Target, the quinol monooxygenase YgiN from Microbulbifer: MDGYTVSVVFEANNDQVEEMEEVVKDVYLPSIRESGMREYRWYRSRQNPNTFLLFMTWDSQAAFQAHVNTPHIQKAEADFVSKGILVKPAPESYWQYIKP

Starting binder, a nanobody of 118 residues: QVQLQESGGGLVQAGGSLRLSCAGSGRTFTKLVVAWFRQAPGKEREFVSSITWDGSAIVYRDSVKGRFTIARDNAANAVYLQMNSLKPEDTAVYYCAAFRVFAPQAYWGQGTQVTVSS

Modelled complex:
Amino acid sequence: MDGYTVSVVFEANNDQVEEMEEVVKDVYLPSIRESGMREYRWYRSRQNPNTFLLFMTWDSQAAFQAHVNTPHIQKAEADFVSKGILVKPAPESYWQYIKP
Amino acid sequence: QVQLQESGGGLVQAGGSLRLSCAGSGRTFTKLVVAWFRQAPGKEREFVSSITWDGSAIVYRDSVKGRFTIARDNAANAVYLQMNSLKPEDTAVYYCAAFRVFAPQAYWGQGTQVTVSS
Repeated sequence: MDGYTVSVVFEANNDQVEEMEEVVKDVYLPSIRESGMREYRWYRSRQNPNTFLLFMTWDSQAAFQAHVNTPHIQKAEADFVSKGILVKPAPESYWQYIKP
Repeated sequence: QVQLQESGGGLVQAGGSLRLSCAGSGRTFTKLVVAWFRQAPGKEREFVSSITWDGSAIVYRDSVKGRFTIARDNAANAVYLQMNSLKPEDTAVYYCAAFRVFAPQAYWGQGTQVTVSS
């Protein structure tokens, strides 16, 4: 019911917003097809156009860990590094649902 | 669980060289991106260099290109930063970090001081 909710913030370099959007497209469809996926949404910051948020919910921590280890995510990690998109590690962001 | 420890810092004259080491613990260290950051007093922490788990992709901050070389030895559970042609502006505490790009958890070392005198 509650699921395992994770958010990750990405900081693209000034010239690489389009490259970041390509990575978003490349990972989206394979990710929503994974077992245990509940929610997988990408957002852009309204305040900083180079900042992206991935907000996701998985059936379990194990499903999230499996996601991180898929070939499509590992390729995206290598693309981030090779293209110089990654500037700093994101802050830790794990969330618990609060049911009203 | 991953723990990181930096070593190899010290005092060196401008034009000199130092080699920093980032020793990782835990079996997952070899699956992580590793990056070096540095922080001078009164300044924000800044990116220096990064390397993928398999060494296939490497990035350098522009101001260190051609002077610094990052390398990884997964058999030794270690990442190195060779720093040549050091300048006073390279003076900082150097930190290694290990992480997965698509996960929020990052592991940090405690830092090693590098001081470059003119």

The site combines a helical region of the target, from F64 to S82, with strands bearing V6, V8, F10, W42, L54 and Y94, and a loop region from G84 to E92. The nanobody's CDR3 spans all of these, while CDR1 and CDR2 meet the helix around target V81, and framework residues F37 and W108 rest against target P89. Numbering runs sequentially along each chain, not by an antibody scheme. All structures and binding outcomes here are computational predictions, and none has been measured. Each variant is made from, and compared with, the best design so far, called the template.

The first variant, A57L in CDR2, is predicted to bind much more weakly. Binder A57 sits against target V81 and S82, and with leucine there the model cannot place the nanobody reliably. A plausible reading is that the space suits a methyl group but not a longer, branched side chain.

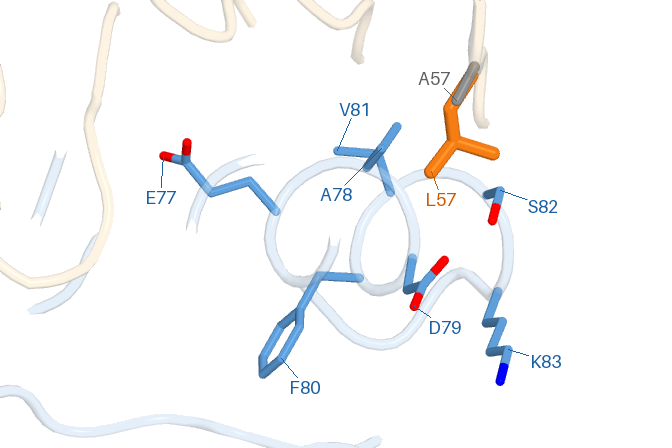
A57L is laid onto the template's pose near target V81 and S82, with the old side chain gray, the new one orange and target residues blue. Only one of the repeated predictions is pictured each time, with dashes for its possible hydrogen bonds; the text counts only contacts that most of the models share.

A103I and Q105R, made together in CDR3, are predicted to bind more tightly. Isoleucine keeps the alanine's contact with target F64 and reaches V68 too. Glutamine at 105 only grazed target E92 and Y94, whereas arginine forms a salt bridge with E92. Elsewhere, binder P104 gains target V8 and binder W53 loses Q74. Fuller nonpolar packing and a matched charge could both contribute, and neither mutation can be credited alone. Both enter the template.

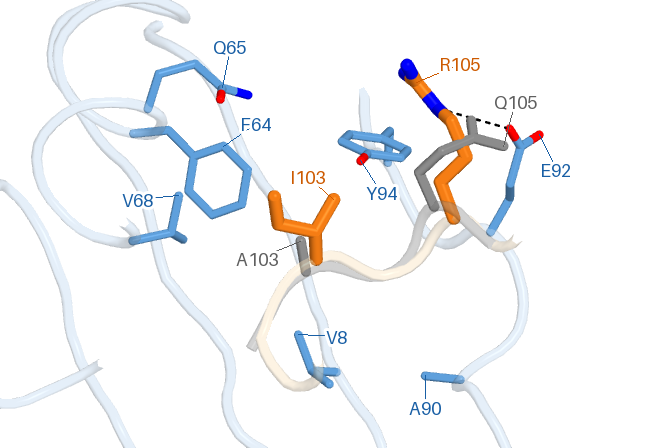
A103I and Q105R are shown with target F64, V68, E92 and Y94.

With F99W and A106Y, also in CDR3, the predicted effect is strongly negative. Binder F99 lay against target L86 and P89, and A106 against P89. The variant has no trustworthy pose, perhaps because two enlarged side chains crowd the same loop, though either might be enough. The template is unchanged.

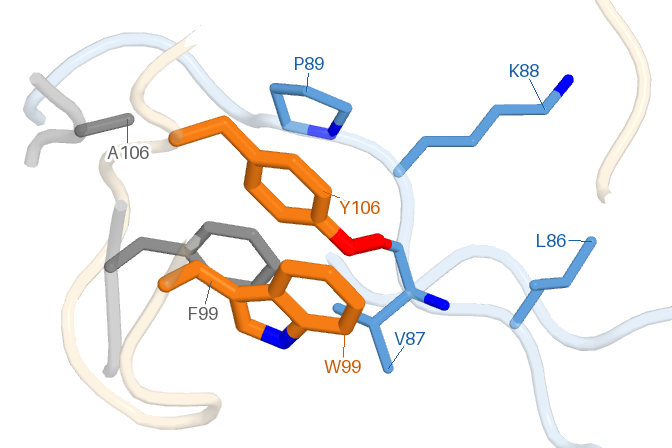
F99W and A106Y are shown beside target L86, K88 and P89.

Pairing A57D with F102L gives what is expected to be a much weaker binder. In the template, A57 touches target S82, while the ring of F102 in CDR3 nestles among target F10, W42, L54, I73, A76, E77 and F80. The model finds no convincing arrangement for the variant. It adds a charge at a close contact and shrinks a well-enclosed side chain, and this pair cannot separate the two effects.

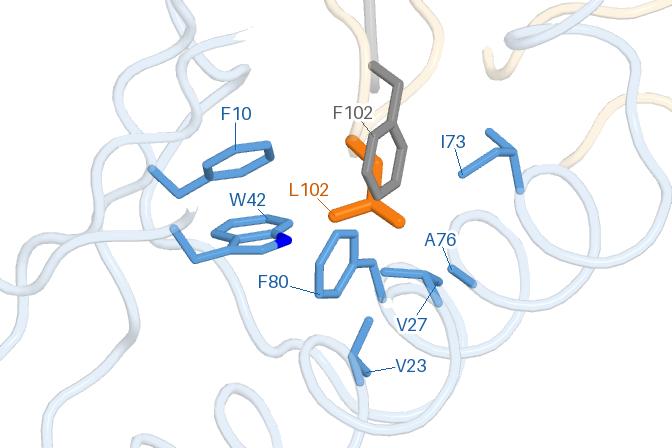
F102L is shown among target F10, W42, I73, A76 and F80.

V101I in CDR3 leaves predicted binding about the same. Like valine, isoleucine touches target F10, E77 and F80 and makes a backbone hydrogen bond to E77. Its extra carbon also reaches L86, but the added contact brings no clear benefit, so the template keeps valine.

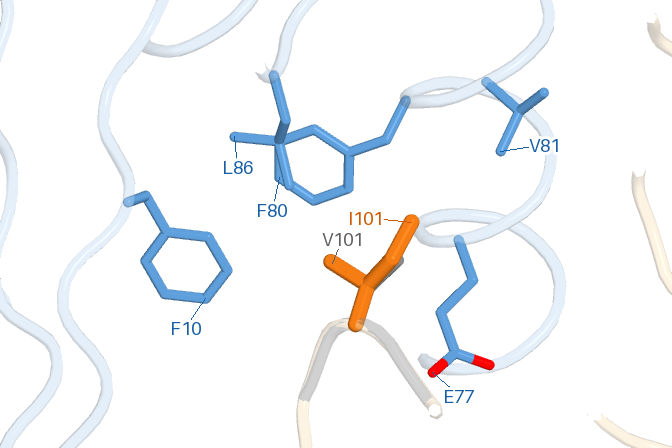
V101I is shown with target F10, E77, F80 and L86.

After T52E in CDR2, the nanobody is far less likely to bind, by the model. Threonine rested on target V81, and the glutamate variant cannot be positioned with confidence. A carboxylate is probably a poor match for the nonpolar surface of target A78 and V81, particularly with the acidic E77 nearby.

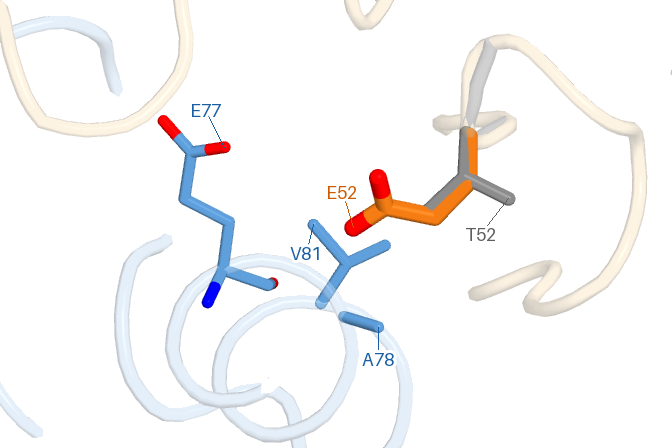
T52E is laid onto the template's pose beside target E77, A78 and V81.

At the same position, T52L is predicted to bind much more tightly. The contact moves from target V81 to A78, and the neighboring binder residue W53 regains Q74. Leucine can cover a nonpolar patch of helix without burying a polar group, which may seat CDR2 better as a whole. T52L joins the template.

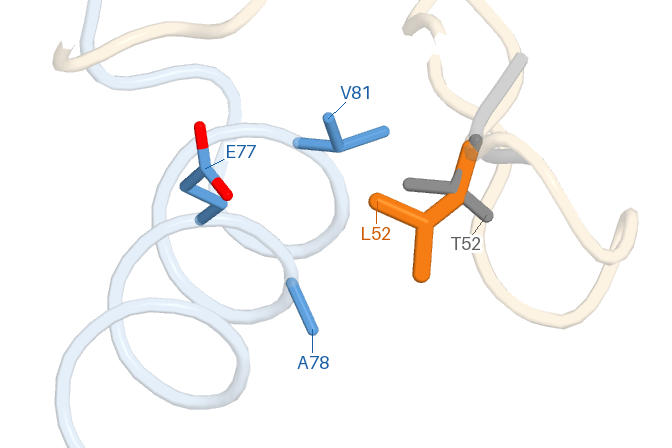
T52L is shown against target E77, A78 and V81.

The predicted effect of I58K, also in CDR2, is roughly neutral. Isoleucine and lysine alike only skim target V81, so the new charge probably stays clear of the interface. The template retains I58.

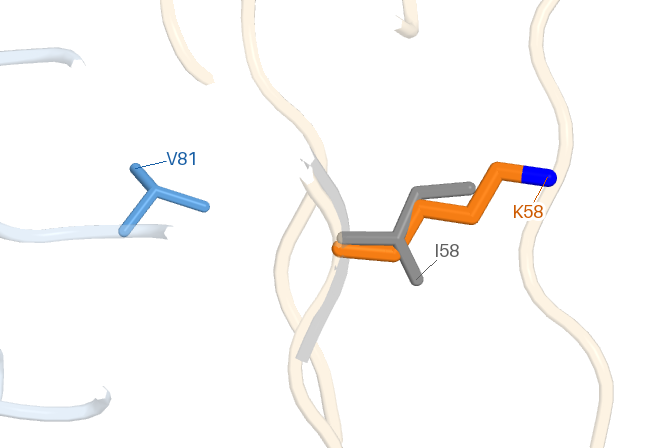
I58K is shown near target V81.

Together, V101A and F102V are expected to hurt badly. These CDR3 neighbors share target F10, E77 and F80, and both make backbone hydrogen bonds to E77. V101 now also reaches L86, and F102 extends to W42, L54, I73 and A76. With both shortened, no dependable pose emerges. The replacements are still hydrophobic, which suggests that the loss of volume is what matters.

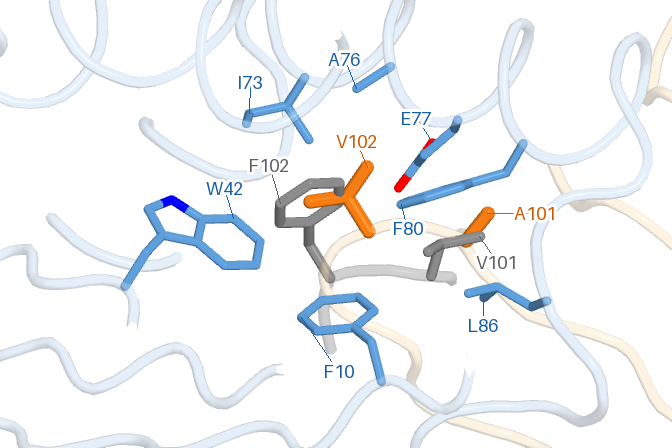
V101A and F102V are shown with target F10, W42, E77, F80 and L86.

F102L on its own is predicted to bind far more weakly. Leucine keeps target F10, I73 and E77, including the backbone hydrogen bond, but loses W42, L54, A76 and F80. Binder V101 also slips off F10. The pocket appears to need the reach and flat face of phenylalanine, which can meet the target's own aromatic rings. This mutation could by itself account for the earlier result with A57D.

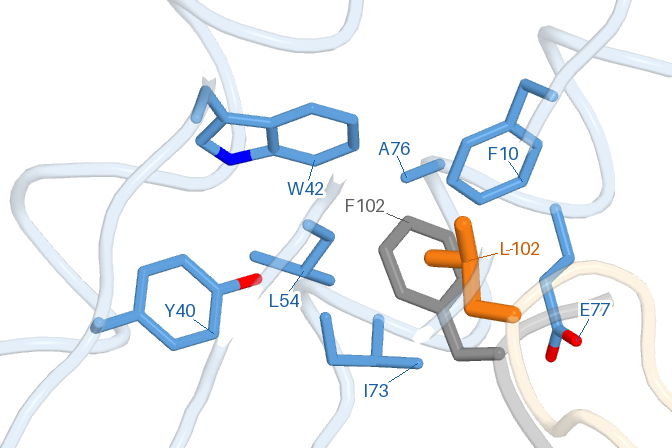
F102L is shown with target F10, W42, L54, I73 and A76.

V101I returns, now in a template carrying L52, and is expected to make a stronger binder. Valine and isoleucine both touch target F10, E77, F80 and L86 and keep the backbone hydrogen bond to E77, so the contacts do not explain the gain. Isoleucine may simply fill the space more snugly in this background. The mutation is carried forward, and it shows that a neutral result on one template need not hold on another.

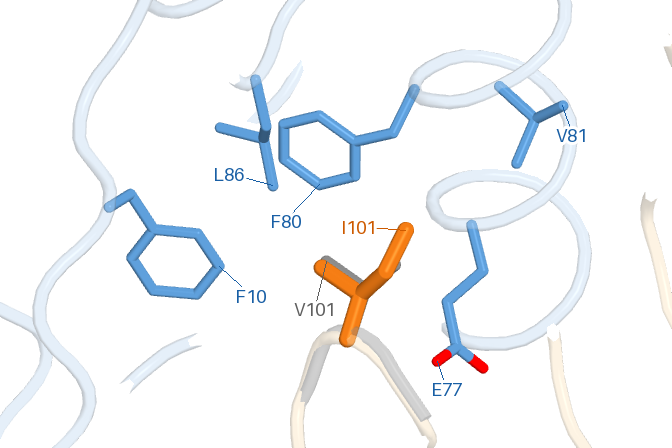
V101I is shown among target F10, E77, F80, V81 and L86.

With I58L, the nanobody is less likely to bind, by the model. Isoleucine brushed target V81 and S82, while leucine makes no lasting contact. Binder L52 picks up V81, but binder V59 loses target G84. Since lysine was tolerated here, a need for isoleucine's own contacts seems unlikely, and a small shift of CDR2 may be responsible. I58 stays.

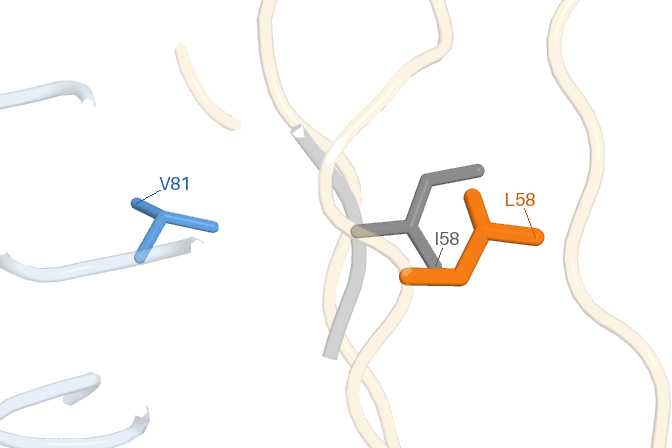
I58L is shown near target V81.

A106S makes no clear difference to predicted binding. Serine rests on target P89 just as alanine does, so this position seems to accept a small hydroxyl without profiting from it. The template keeps alanine.

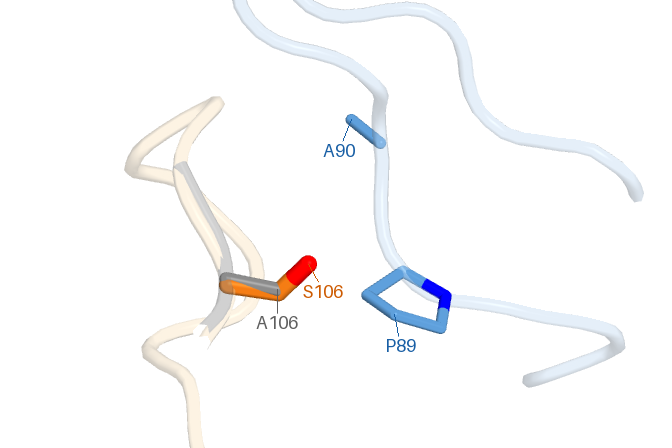
A106S is shown beside target P89 and A90.

Combining V33Y in CDR1 with L52R in CDR2 has a large negative predicted effect. Binder V33 touched target V81 and L52 touched A78, and the model cannot settle on a pose once they are replaced. Tyrosine may be too bulky, or arginine too long and polar for this stretch of helix, despite the opposite charge on target E77. The blame cannot be assigned to one of them.

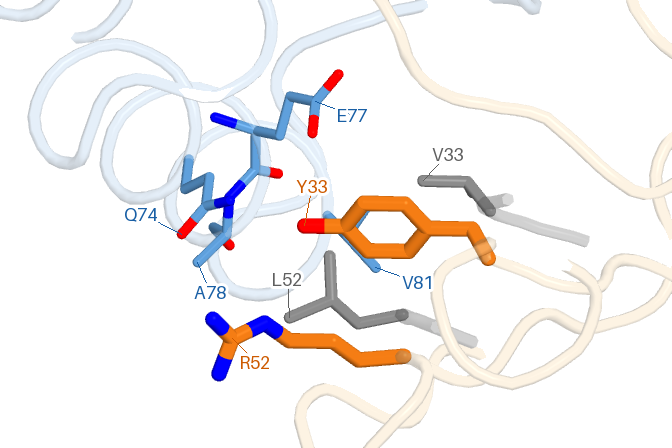
V33Y and L52R are shown with target Q74, E77, A78 and V81.

W53T in CDR2 is expected to give a far weaker binder. Tryptophan lies across target Q74 and E77, whereas threonine holds no steady contact, and binder F102 also loses its backbone hydrogen bond to E77. Long polar side chains have nonpolar stems on which a broad ring can rest. W53 may use them in this way, helping to hold CDR3 against the same helix.

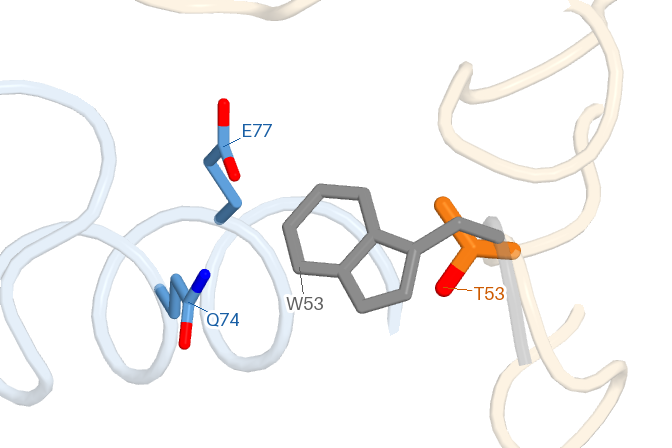
W53T is shown with target Q74 and E77.

F102L, tested now beside I101, is predicted to bind much more weakly here too. Leucine retains the backbone hydrogen bond to target E77, but of the phenylalanine's packing partners it keeps only F10 and I73. Binder I103 also loses target F64. The larger neighbor at 101 apparently cannot make up for the missing ring, and F102 remains.

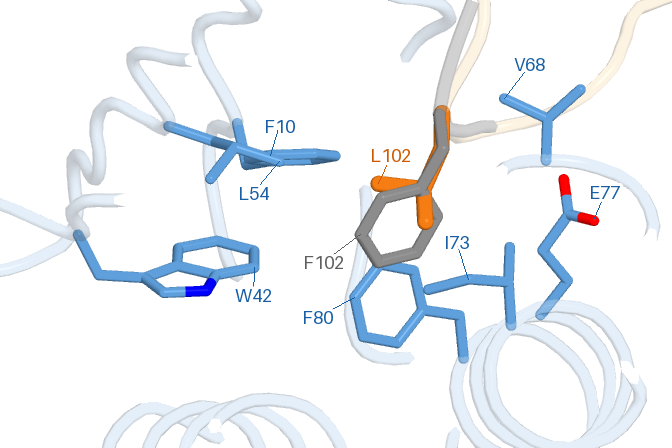
F102L is shown among target F10, W42, L54, I73 and F80.

For P104Y in CDR3, the predicted effect is strongly negative. Proline fits against target V6, V8, E92, S93 and Y94, and its backbone hydrogen-bonds to the backbone of E92. Tyrosine merely touches E92, without that bond. The salt bridge from binder R105 to E92 also breaks, and binder F102 loses target L54. The compact, rigid proline probably both fits the strand surface and sets the loop's shape for its neighbors.

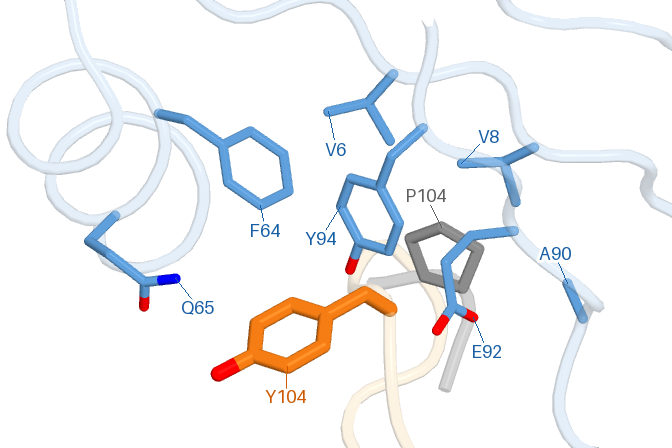
P104Y is shown with target V6, V8, E92 and Y94.

L52D is expected to hurt considerably. Aspartate touches target V81 in place of A78, and binder W53 shifts from Q74 to A78. Threonine also touched V81, so a contact there says little about how well the side chain suits it. Together with the glutamate result, this suggests that the patch favors a nonpolar side chain and tolerates negative charge poorly. The template keeps L52.

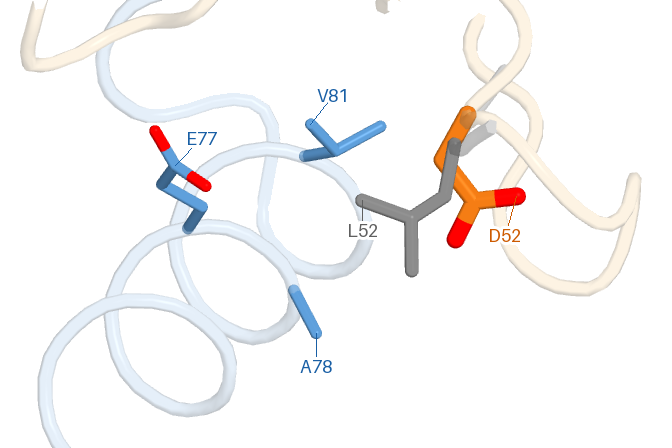
L52D is shown beside target E77, A78 and V81.

F99L combined with P104Y is far less likely to bind, by the model. The variant replaces both the ring resting on target P89 and the proline fitted against V6, V8 and E92 through Y94, and its placement becomes unreliable. P104Y was already very costly alone, so little can be concluded about leucine at 99. Neither mutation is kept.

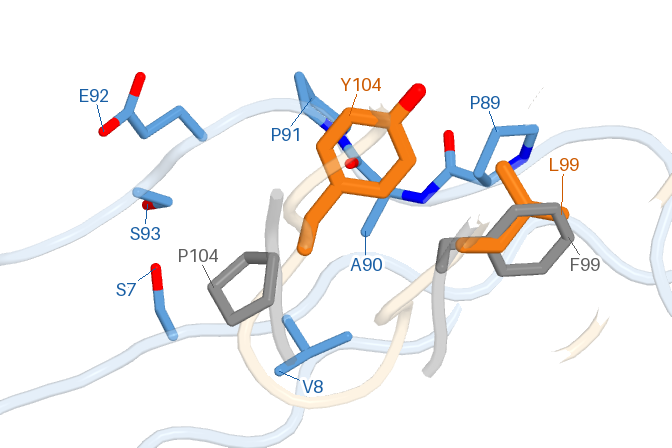
F99L and P104Y are laid onto the template's pose near target V8, P89, E92 and S93.

The best design carries T52L, V101I, A103I and Q105R. It has a confidently modelled interface and is predicted to bind much more tightly than the starting nanobody.

Its sequence is: QVQLQESGGGLVQAGGSLRLSCAGSGRTFTKLVVAWFRQAPGKEREFVSSILWDGSAIVYRDSVKGRFTIARDNAANAVYLQMNSLKPEDTAVYYCAAFRIFIPRAYWGQGTQVTVSS

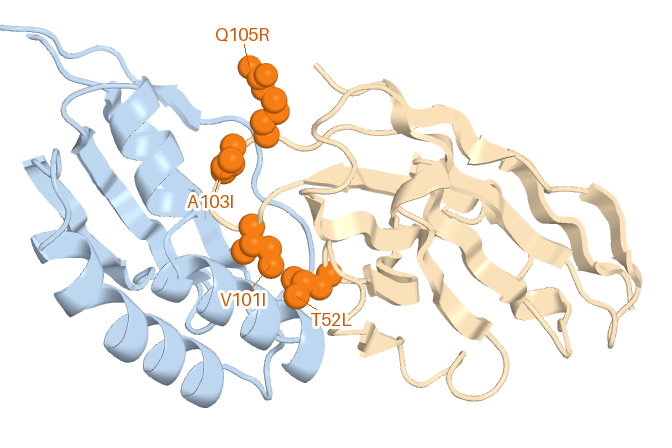
The whole final complex is shown with the target pale blue, the binder pale orange and the side chains that differ from the start as orange spheres.

Against this target, the predictions favor a CDR3 that fills the hydrophobic surface between helices and strands. That means phenylalanine at binder 102 in the pocket of target F10, W42, L54 and F80, isoleucine at 101 reaching L86, and proline at 104 against V6, V8 and Y94. Isoleucine at 103, on target F64 and V68, and arginine at 105, bridging to E92, are favored as a pair. Binder R100 hydrogen-bonds to target V68 and N69 and forms a salt bridge with E77, though it was never varied.

In CDR2, the predictions favor leucine at 52 over target A78, tryptophan at 53 across Q74 and E77, and a small residue at 57. Alanine or serine serves at 106, beside target P89. They argue against shrinking the rings at 53 and 102, placing an acid at 52, adding bulk at 57 or 104, swapping in leucine at 58, and enlarging 99 and 106 together.